# Fitting a minibinder to a DjlA N-terminal domain protein

How does a small helical protein grip a surface that mixes oily rings with polar side chains and exposed backbone? It must cover the nonpolar patches while giving polar groups partners to replace the water they lose. That is the problem posed by this site on the co-chaperone DjlA N-terminal domain-containing protein from a Caldilineaceae bacterium.

Target sequence: MTVHLRTPREAFAAVAWLVCSADKSGSSAEFRFLYEQVQELAIFQGCDRVEFQQLLGTTFSKLFQALPTGELTIPEDQVKSLIAEIRALLSPELQVEAYKMAEALAAVDTVCAVEATILARLRDGLAIDEARLMAL

The starting binder, with 65 residues in three helices: PSREELDEEAFSLLDELIDIAKARGDERAERFFEKMKVIPPEFFTSNSVREFIEALKILIRRARN

Predicted structure:
Amino acid sequence: MTVHLRTPREAFAAVAWLVCSADKSGSSAEFRFLYEQVQELAIFQGCDRVEFQQLLGTTFSKLFQALPTGELTIPEDQVKSLIAEIRALLSPELQVEAYKMAEALAAVDTVCAVEATILARLRDGLAIDEARLMAL
Amino acid sequence: PSREELDEEAFSLLDELIDIAKARGDERAERFFEKMKVIPPEFFTSNSVREFIEALKILIRRARN
């Protein structure tokens, strides 16, 4: 799966999409958290509301179109490929920030087994360890 | 089309994807598209909801072929 993400901001939106795609049936609370809390991250400083709305919608649309033909959600073997594309766009510090965003987004409602699996895939694919998490 | 008409179209396409997911017994996909139905309006501009609609149409076409 190759989405052709172009920017660090698109990489963050893709991480959010991964967490959403792994989730239990949901509420608007997860999206409201994404919209309000993620927008305040340093990487989004200077990004106005319209730009943020456009970024999120466009990136989700790219991800849906990039699914293998006939698939409705991202296959497990494609998750590693997507995380590799995300990592290539992010500095080491931004990799940690993106993981923390994913963790916080998953925790808005009770974390389910599928979300825990996605968080584990992000930890592995972004090479997140305890020392990197504590350094921030 | 008005933003409300765009939202209604997106909602209808998501219902179609939910029906496809149910027919496949794909509970993860079913929950995912149910979740997409509760996305707040501030998540999209009129332009990005149009892009989302086109993505959903492609997904439905591919899922049926």
């Amino acid at each position: 799966m190759t989405v052709h993400l172009r920017t660090p901001r698109e990489a963050f939106a893709a991480v959010a999409w991964l967490v959403c795609s792994a989730d239990k049936s949901g509420s608007s609370a997860e999206f409201r958290f994404l919209y309000e809390q993620v927008q305040e991250l340093a990487i989004f400083q200077g990004c106005d509301r319209v730009e943020f709305q456009q970024l999120l919608g466009t990136t989700f649309s790219k991800l849906f179109q990039a699914l293998p033909t006939g698939e409705l959600t991202i296959p497990e073997d494609q998750v590693k490929s997507l995380i590799a594309e995300i990592r290539a766009l992010l500095s080491p510090e931004l990799q940690v920030e993106a993981y923390k965003m994913a963790e916080a987004l998953a925790a808005v409602d009770t974390v389910c087994a599928v979300e825990a699996t996605i968080l584990a895939r992000l930890r592995d694919g972004l090479a997140i360890d305890e020392a990197r998490l504590m350094a921030l | 089309p008005s933003r409300e008409e765009l939202d209604e179209e997106a909602f209808s396409l998501l219902d179609e994807l939910i029906d496809i997911a149910k027919a496949r017994g794909d509970e993860r996909a079913e929950r995912f598209f149910e979740k997409m139905k509760v996305i707040p309006p501030e998540f999209f501009t009129s332009n990005s909801v149009r892009e989302f609609i086109e993505a959903l149409k492609i997904l439905i076409r591919r899922a049926r072929n």

Every structure and binding outcome here comes from computation, not experiment. Each variant is built on the best design so far, the current lead, and compared with it. Mutations always refer to the binder.

## 1. S46T

True or false: the S46T variant and the current lead bind about equally? False; the variant is predicted to bind far worse. Neither serine nor threonine at this helix 3 position holds a steady target contact. Elsewhere, the binder's M36 and V38 lose the target's F31. The added branch might disturb the start of the helix, but the contacts do not explain so large a drop.

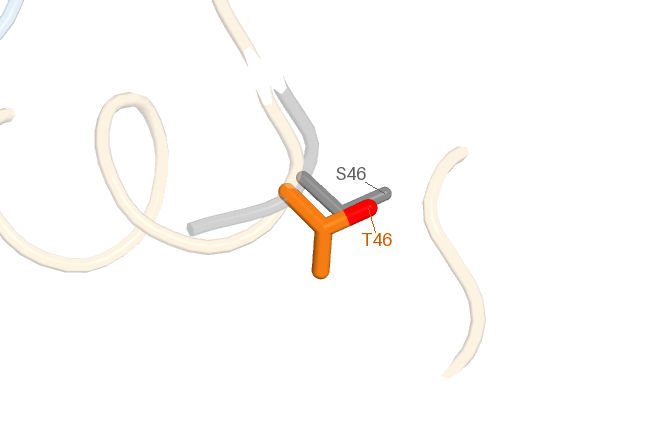
S46T, with no target residue near enough to draw; close-ups show the old side chain in gray, the new in orange and target residues in blue. Each close-up shows one of several predicted models, with close polar atoms joined by dashes; the description keeps to bonds found in a majority of the models.

## 2. F32A

Does F32A favour binding or disfavour it? The prediction strongly disfavours it. In helix 2, the binder's F32 nestles against the target's W17, C20, S21, F64 and T73. With alanine, no reliable bound arrangement emerges, probably because a methyl group cannot fill the ring's space.

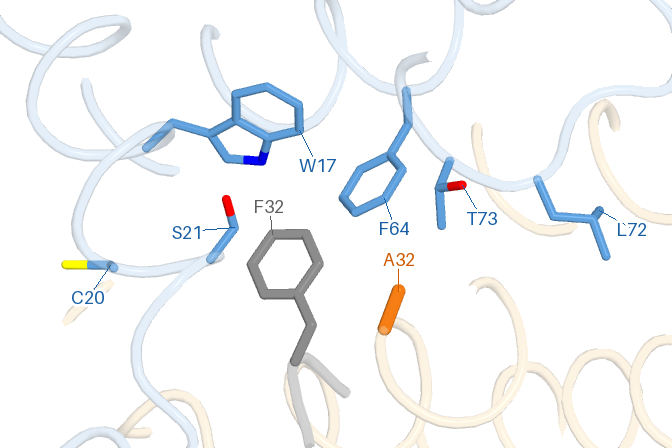
F32A beside the target's W17, C20, S21, F64, L72 and T73.

## 3. F44V

For binding, is F44V an upgrade or a downgrade? A predicted downgrade. The binder's F44, in the loop before helix 3, lies against the target's G57, whereas valine touches V50 instead. The binder's P40 and F43 also lose the target's F31. A flat ring may cover the surface at a glycine better than a short, branched side chain can.

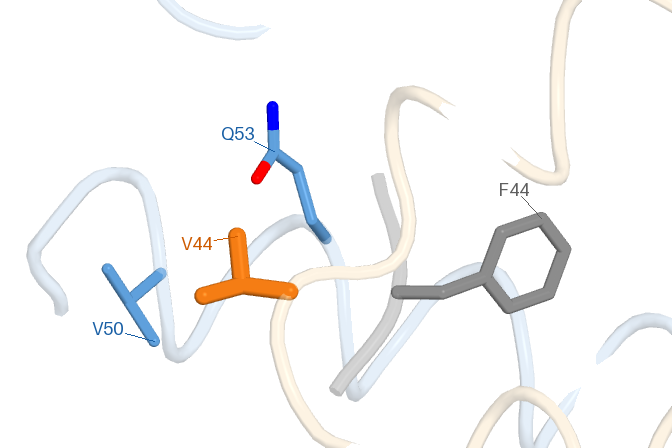
F44V near the target's V50 and Q53, with the old binder laid onto the new pose.

## 4. I20N/F44I/E51R

With I20N/F44I/E51R, would the complex be more or less stable? Much less stable, by prediction, with no dependable docking. In the lead, the binder's I20 in helix 1 grazes the target's L72, F44 covers G57, and E51 in helix 3 hydrogen-bonds to Q54 and T58. Lost nonpolar bulk, a lost ring and a reversed charge could each contribute.

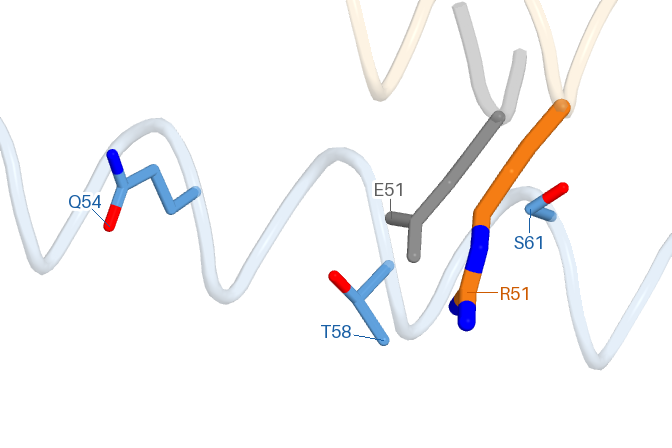
E51R beside the target's Q54, T58 and S61.

## 5. F33W

Is it true that F33W leaves binding about the same? No; the modelled binding is worse. The binder's F33, in helix 2, touches the target's F64 and L72. Tryptophan keeps F64, reaches F60 and hydrogen-bonds to the L72 backbone. However, the binder's F32 loses the target's W17, so the larger ring may gain its contacts at its neighbour's expense.

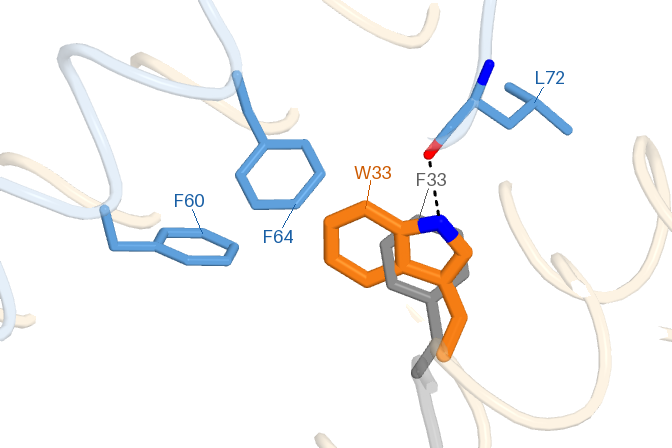
F33W with the target's F60, F64 and L72.

## 6. A63I

Is binding helped or hindered by A63I? It is greatly hindered in the model. Alanine at the end of helix 3 only brushes the target's G70 and L72, while isoleucine presses on both. The binder's R24 loses L72, and its R28 loses a hydrogen bond to the target's S21 backbone. The extra bulk plausibly wedges the partners apart.

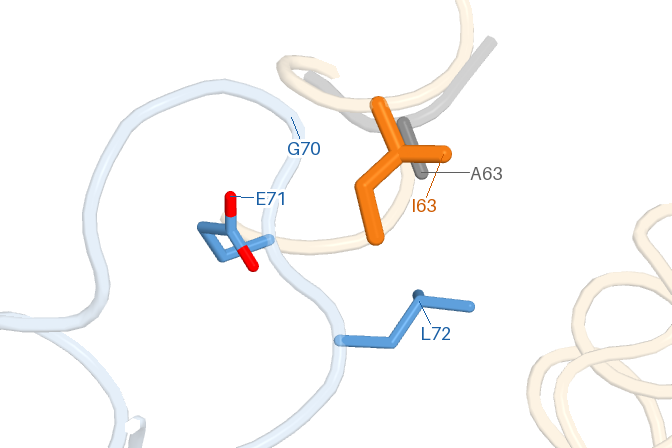
A63I near the target's G70, E71 and L72, with the old binder laid onto the new pose.

## 7. R28K/A29E/K35N

Is R28K/A29E/K35N a step up or down for binding? A large predicted step down. All three sit in helix 2. Lysine drops the binder's R28 hydrogen bond to the target's S21. Glutamate keeps alanine's contact with the target's L72 but approaches the like-charged E71. Asparagine forfeits the binder's K35 salt bridge to the target's E30. That lost charge pair is a reasonable suspect, though it is not tested alone.

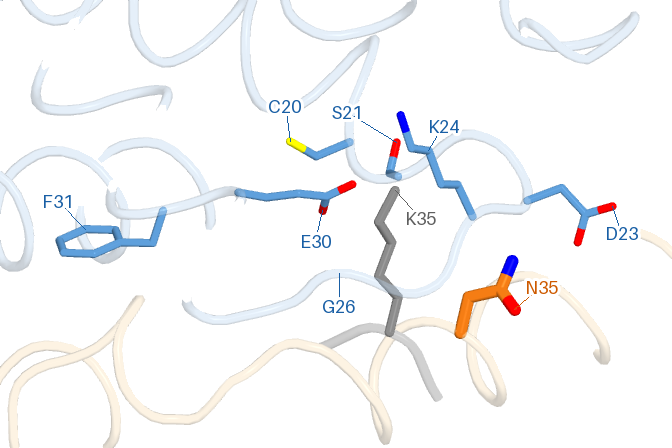
K35N among target residues including D23, E30 and F31.

## 8. E51A

Would E51A make the complex more or less stable? Far less stable, the calculation says. The binder's glutamate hydrogen-bonds to the target's Q54 and T58, while alanine makes only a backbone hydrogen bond to S61. This position appears to need a polar side chain with some reach.

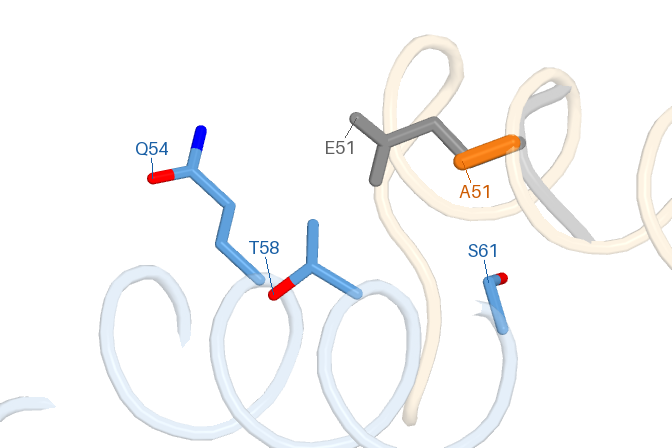
E51A with the target's Q54, T58 and S61.

## 9. F32M

The F32M variant binds about as well as the current lead: true or false? False; it is expected to bind worse. Methionine keeps the target's S21, F64 and T73 but loses W17 and C20. It costs less than alanine does, suggesting that nonpolar bulk helps and an aromatic ring fits better still.

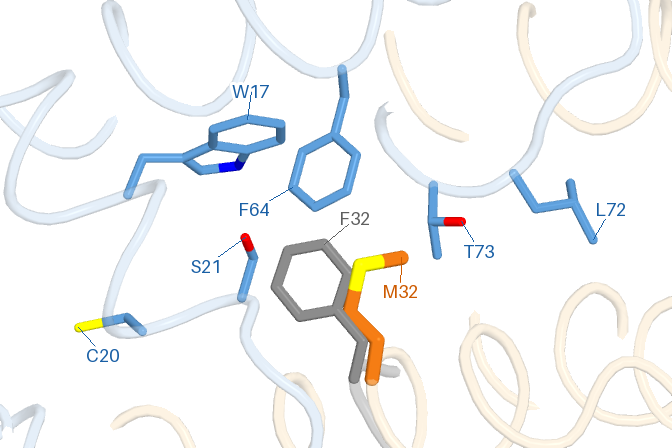
F32M beside the target's W17, C20, S21, F64, L72 and T73.

## 10. I20M/A21K/R31K

Does I20M/A21K/R31K work for binding or against it? Strongly against it, in the prediction. The binder's I20 and A21 in helix 1 skim the target's L72, and its R31 in helix 2 skims D23, K24 and S25. None of the replacements holds a steady contact. The binder shifts, and its R24 loses the target's G70 and L72. Longer side chains on helix 1 may unseat this edge, but no single mutation can be blamed.

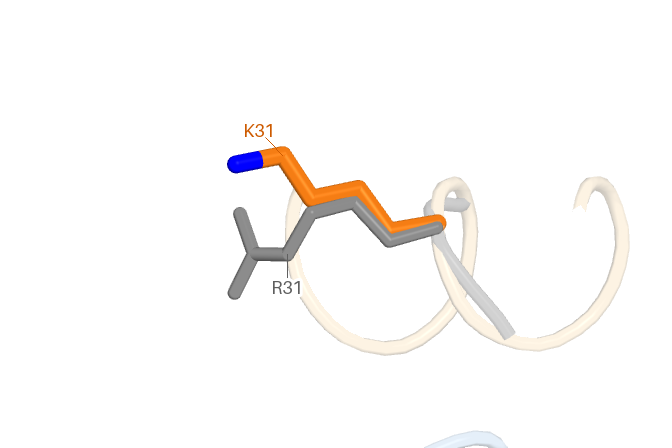
R31K, with the old binder laid onto the new pose and no target residue near enough to draw.

## 11. R31K/T45N/E51Q

Is R31K/T45N/E51Q an upgrade or a downgrade? A predicted upgrade, and it becomes the current lead. The binder's K31 rests against the target's D23 and K24, which arginine hardly reached. In the binder's loop, N45 hydrogen-bonds to the target's Q53, where threonine bonded to Q54. The binder's Q51 preserves hydrogen bonds to the target's Q54 and T58 and adds a backbone one to S61, so a negative charge seems unnecessary there. The credit belongs to the set, especially as R31K also appears in the previous variant.

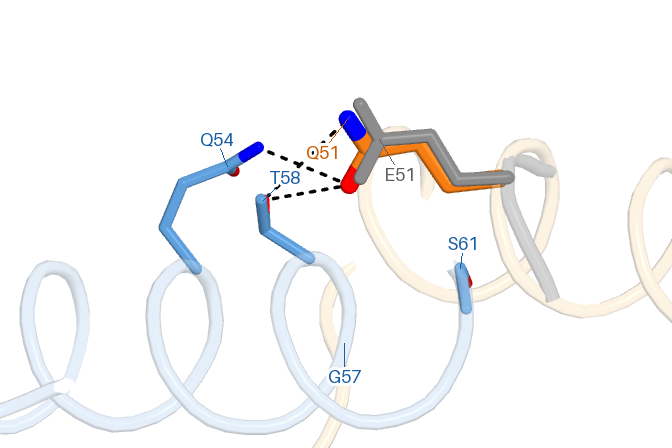
E51Q with the target's Q54, G57, T58 and S61.

## 12. F32E/V38F/F43L

If F32E/V38F/F43L went into helix 2, would the complex gain or lose stability? It is predicted to lose a great deal, and no convincing pose remains. In the lead, the binder's V38 touches the target's S27, and its F43 meets the target's F31, Y35, F52 and L56. Putting a charge in the largely nonpolar pocket of the binder's F32 is a likely cause, given the earlier results there, but the other mutations may contribute.

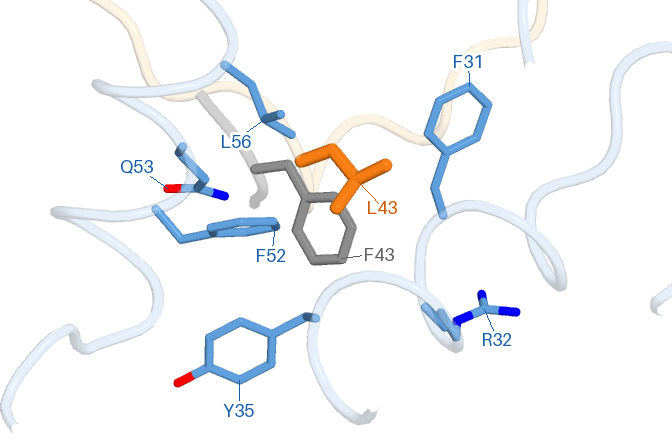
F43L among the target's F31, R32, Y35, F52, Q53 and L56.

## 13. F43H

True or false: the F43H variant and the current lead bind about equally? False; the variant is predicted to bind better and takes over as lead. Histidine keeps the target's F31 but gives up Y35, F52 and L56. Further back along helix 2, the binder's K35 gains a salt bridge to the target's D23 and a hydrogen bond to the S27 backbone. The smaller, more polar ring may let the helix settle more favourably, since its own contacts do not explain the gain.

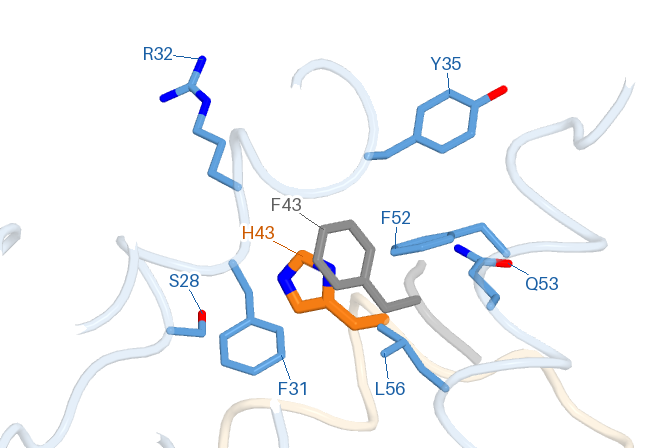
F43H among target residues including F31, Y35, F52 and L56.

## 14. A29E/F33L/V38I

Does A29E/F33L/V38I favour binding or disfavour it? Neither, the prediction suggests, so the lead stays. The binder's E29 again approaches the target's negative E71, but hydrogen-bonds to the L72 backbone and touches T73. Leucine at binder position 33 keeps the target's L72 and loses F64, while isoleucine at 38 keeps S28 and trades S27 for G26. Gains and losses may cancel, and A29E is evidently tolerable in this company.

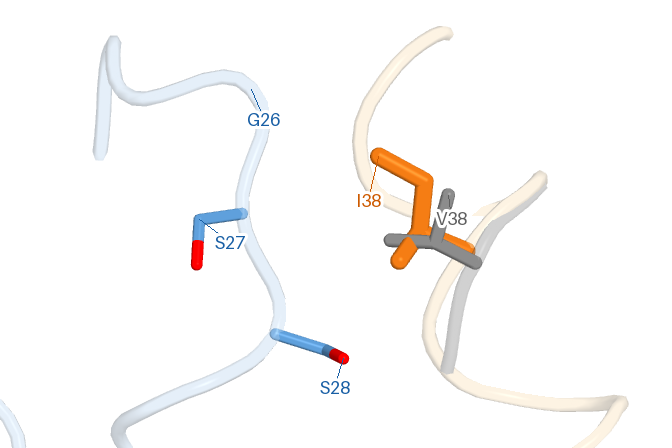
V38I beside the target's G26, S27 and S28.

## 15. A55L

For binding, is A55L a move up or down? A steep move down in the model, with no trustworthy bound pose. The binder's A55 sits in helix 3 against the target's S61 and Q65. There is probably too little room for leucine.

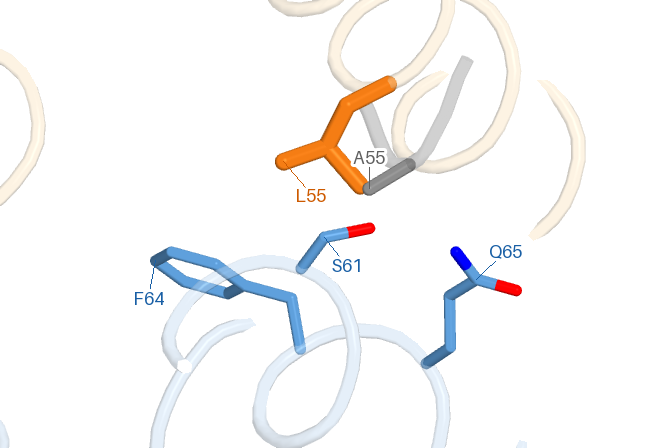
A55L against the target's S61, F64 and Q65.

## 16. R24H/N45F/S48P

Would R24H/N45F/S48P leave the complex more or less stable? Much less stable, as computed. Histidine in helix 1 loses the binder's R24 contacts with the target's G70 and L72. Phenylalanine merely brushes the target's Q54, to which the lead's N45 hydrogen-bonds. Proline in helix 3 cannot make the binder's S48 hydrogen bond to the target's Q53 backbone. Each removes a polar link, and their shares cannot be separated.

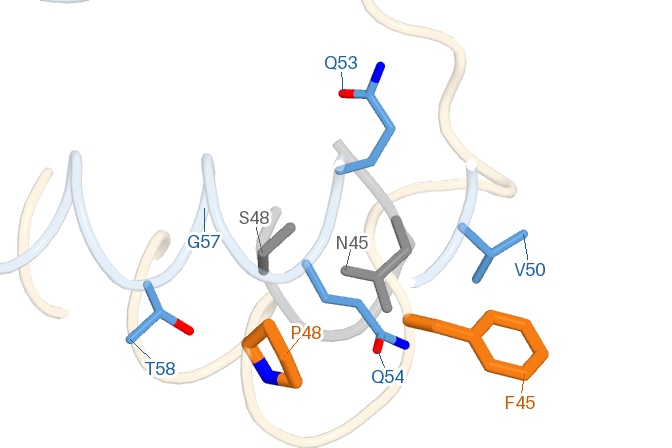
S48P and N45F near the target's V50, Q53, Q54, G57 and T58.

## What does this target want from a binder?

The best design carries R31K/F43H/T45N/E51Q and is predicted to bind far better than the start, with a confidently modelled interface.

Final sequence: PSREELDEEAFSLLDELIDIAKARGDERAEKFFEKMKVIPPEHFNSNSVRQFIEALKILIRRARN

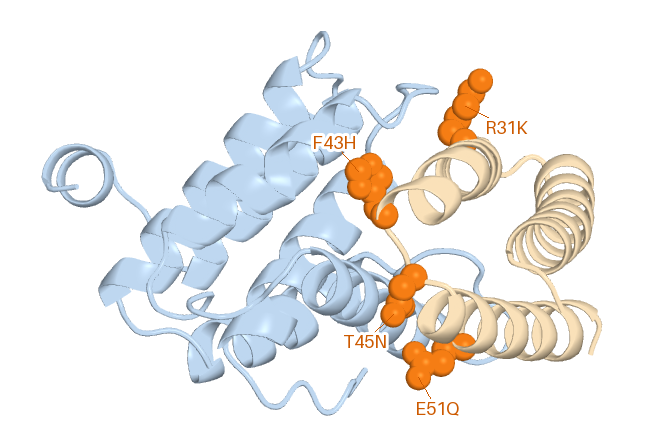
The final complex, with the target in pale blue, the binder in pale orange and side chains that differ from the start as orange spheres.

The predictions favour an aromatic centre on the binder: F32 against the target's W17, C20, S21 and F64, F33 against F64 and L72, and F44 over G57. Tryptophan at 33 seems too large, while leucine is tolerated in one combination. At binder position 43, histidine is preferred to phenylalanine beside the target's F31.

Around that centre, the favoured design supplies polar partners. Its K35 pairs with the target's D23 and E30, its R24 reaches the G70 backbone, and its N45, S48 and Q51 hydrogen-bond along Q53, Q54 and T58. Of these positions, only 51 is tested alone, and alanine serves poorly there.

The predictions argue against shrinking the binder's F32 or F44, enlarging A55 or A63, or swapping S46 for threonine. On this surface, a side chain that touches more of the target does not necessarily improve predicted binding.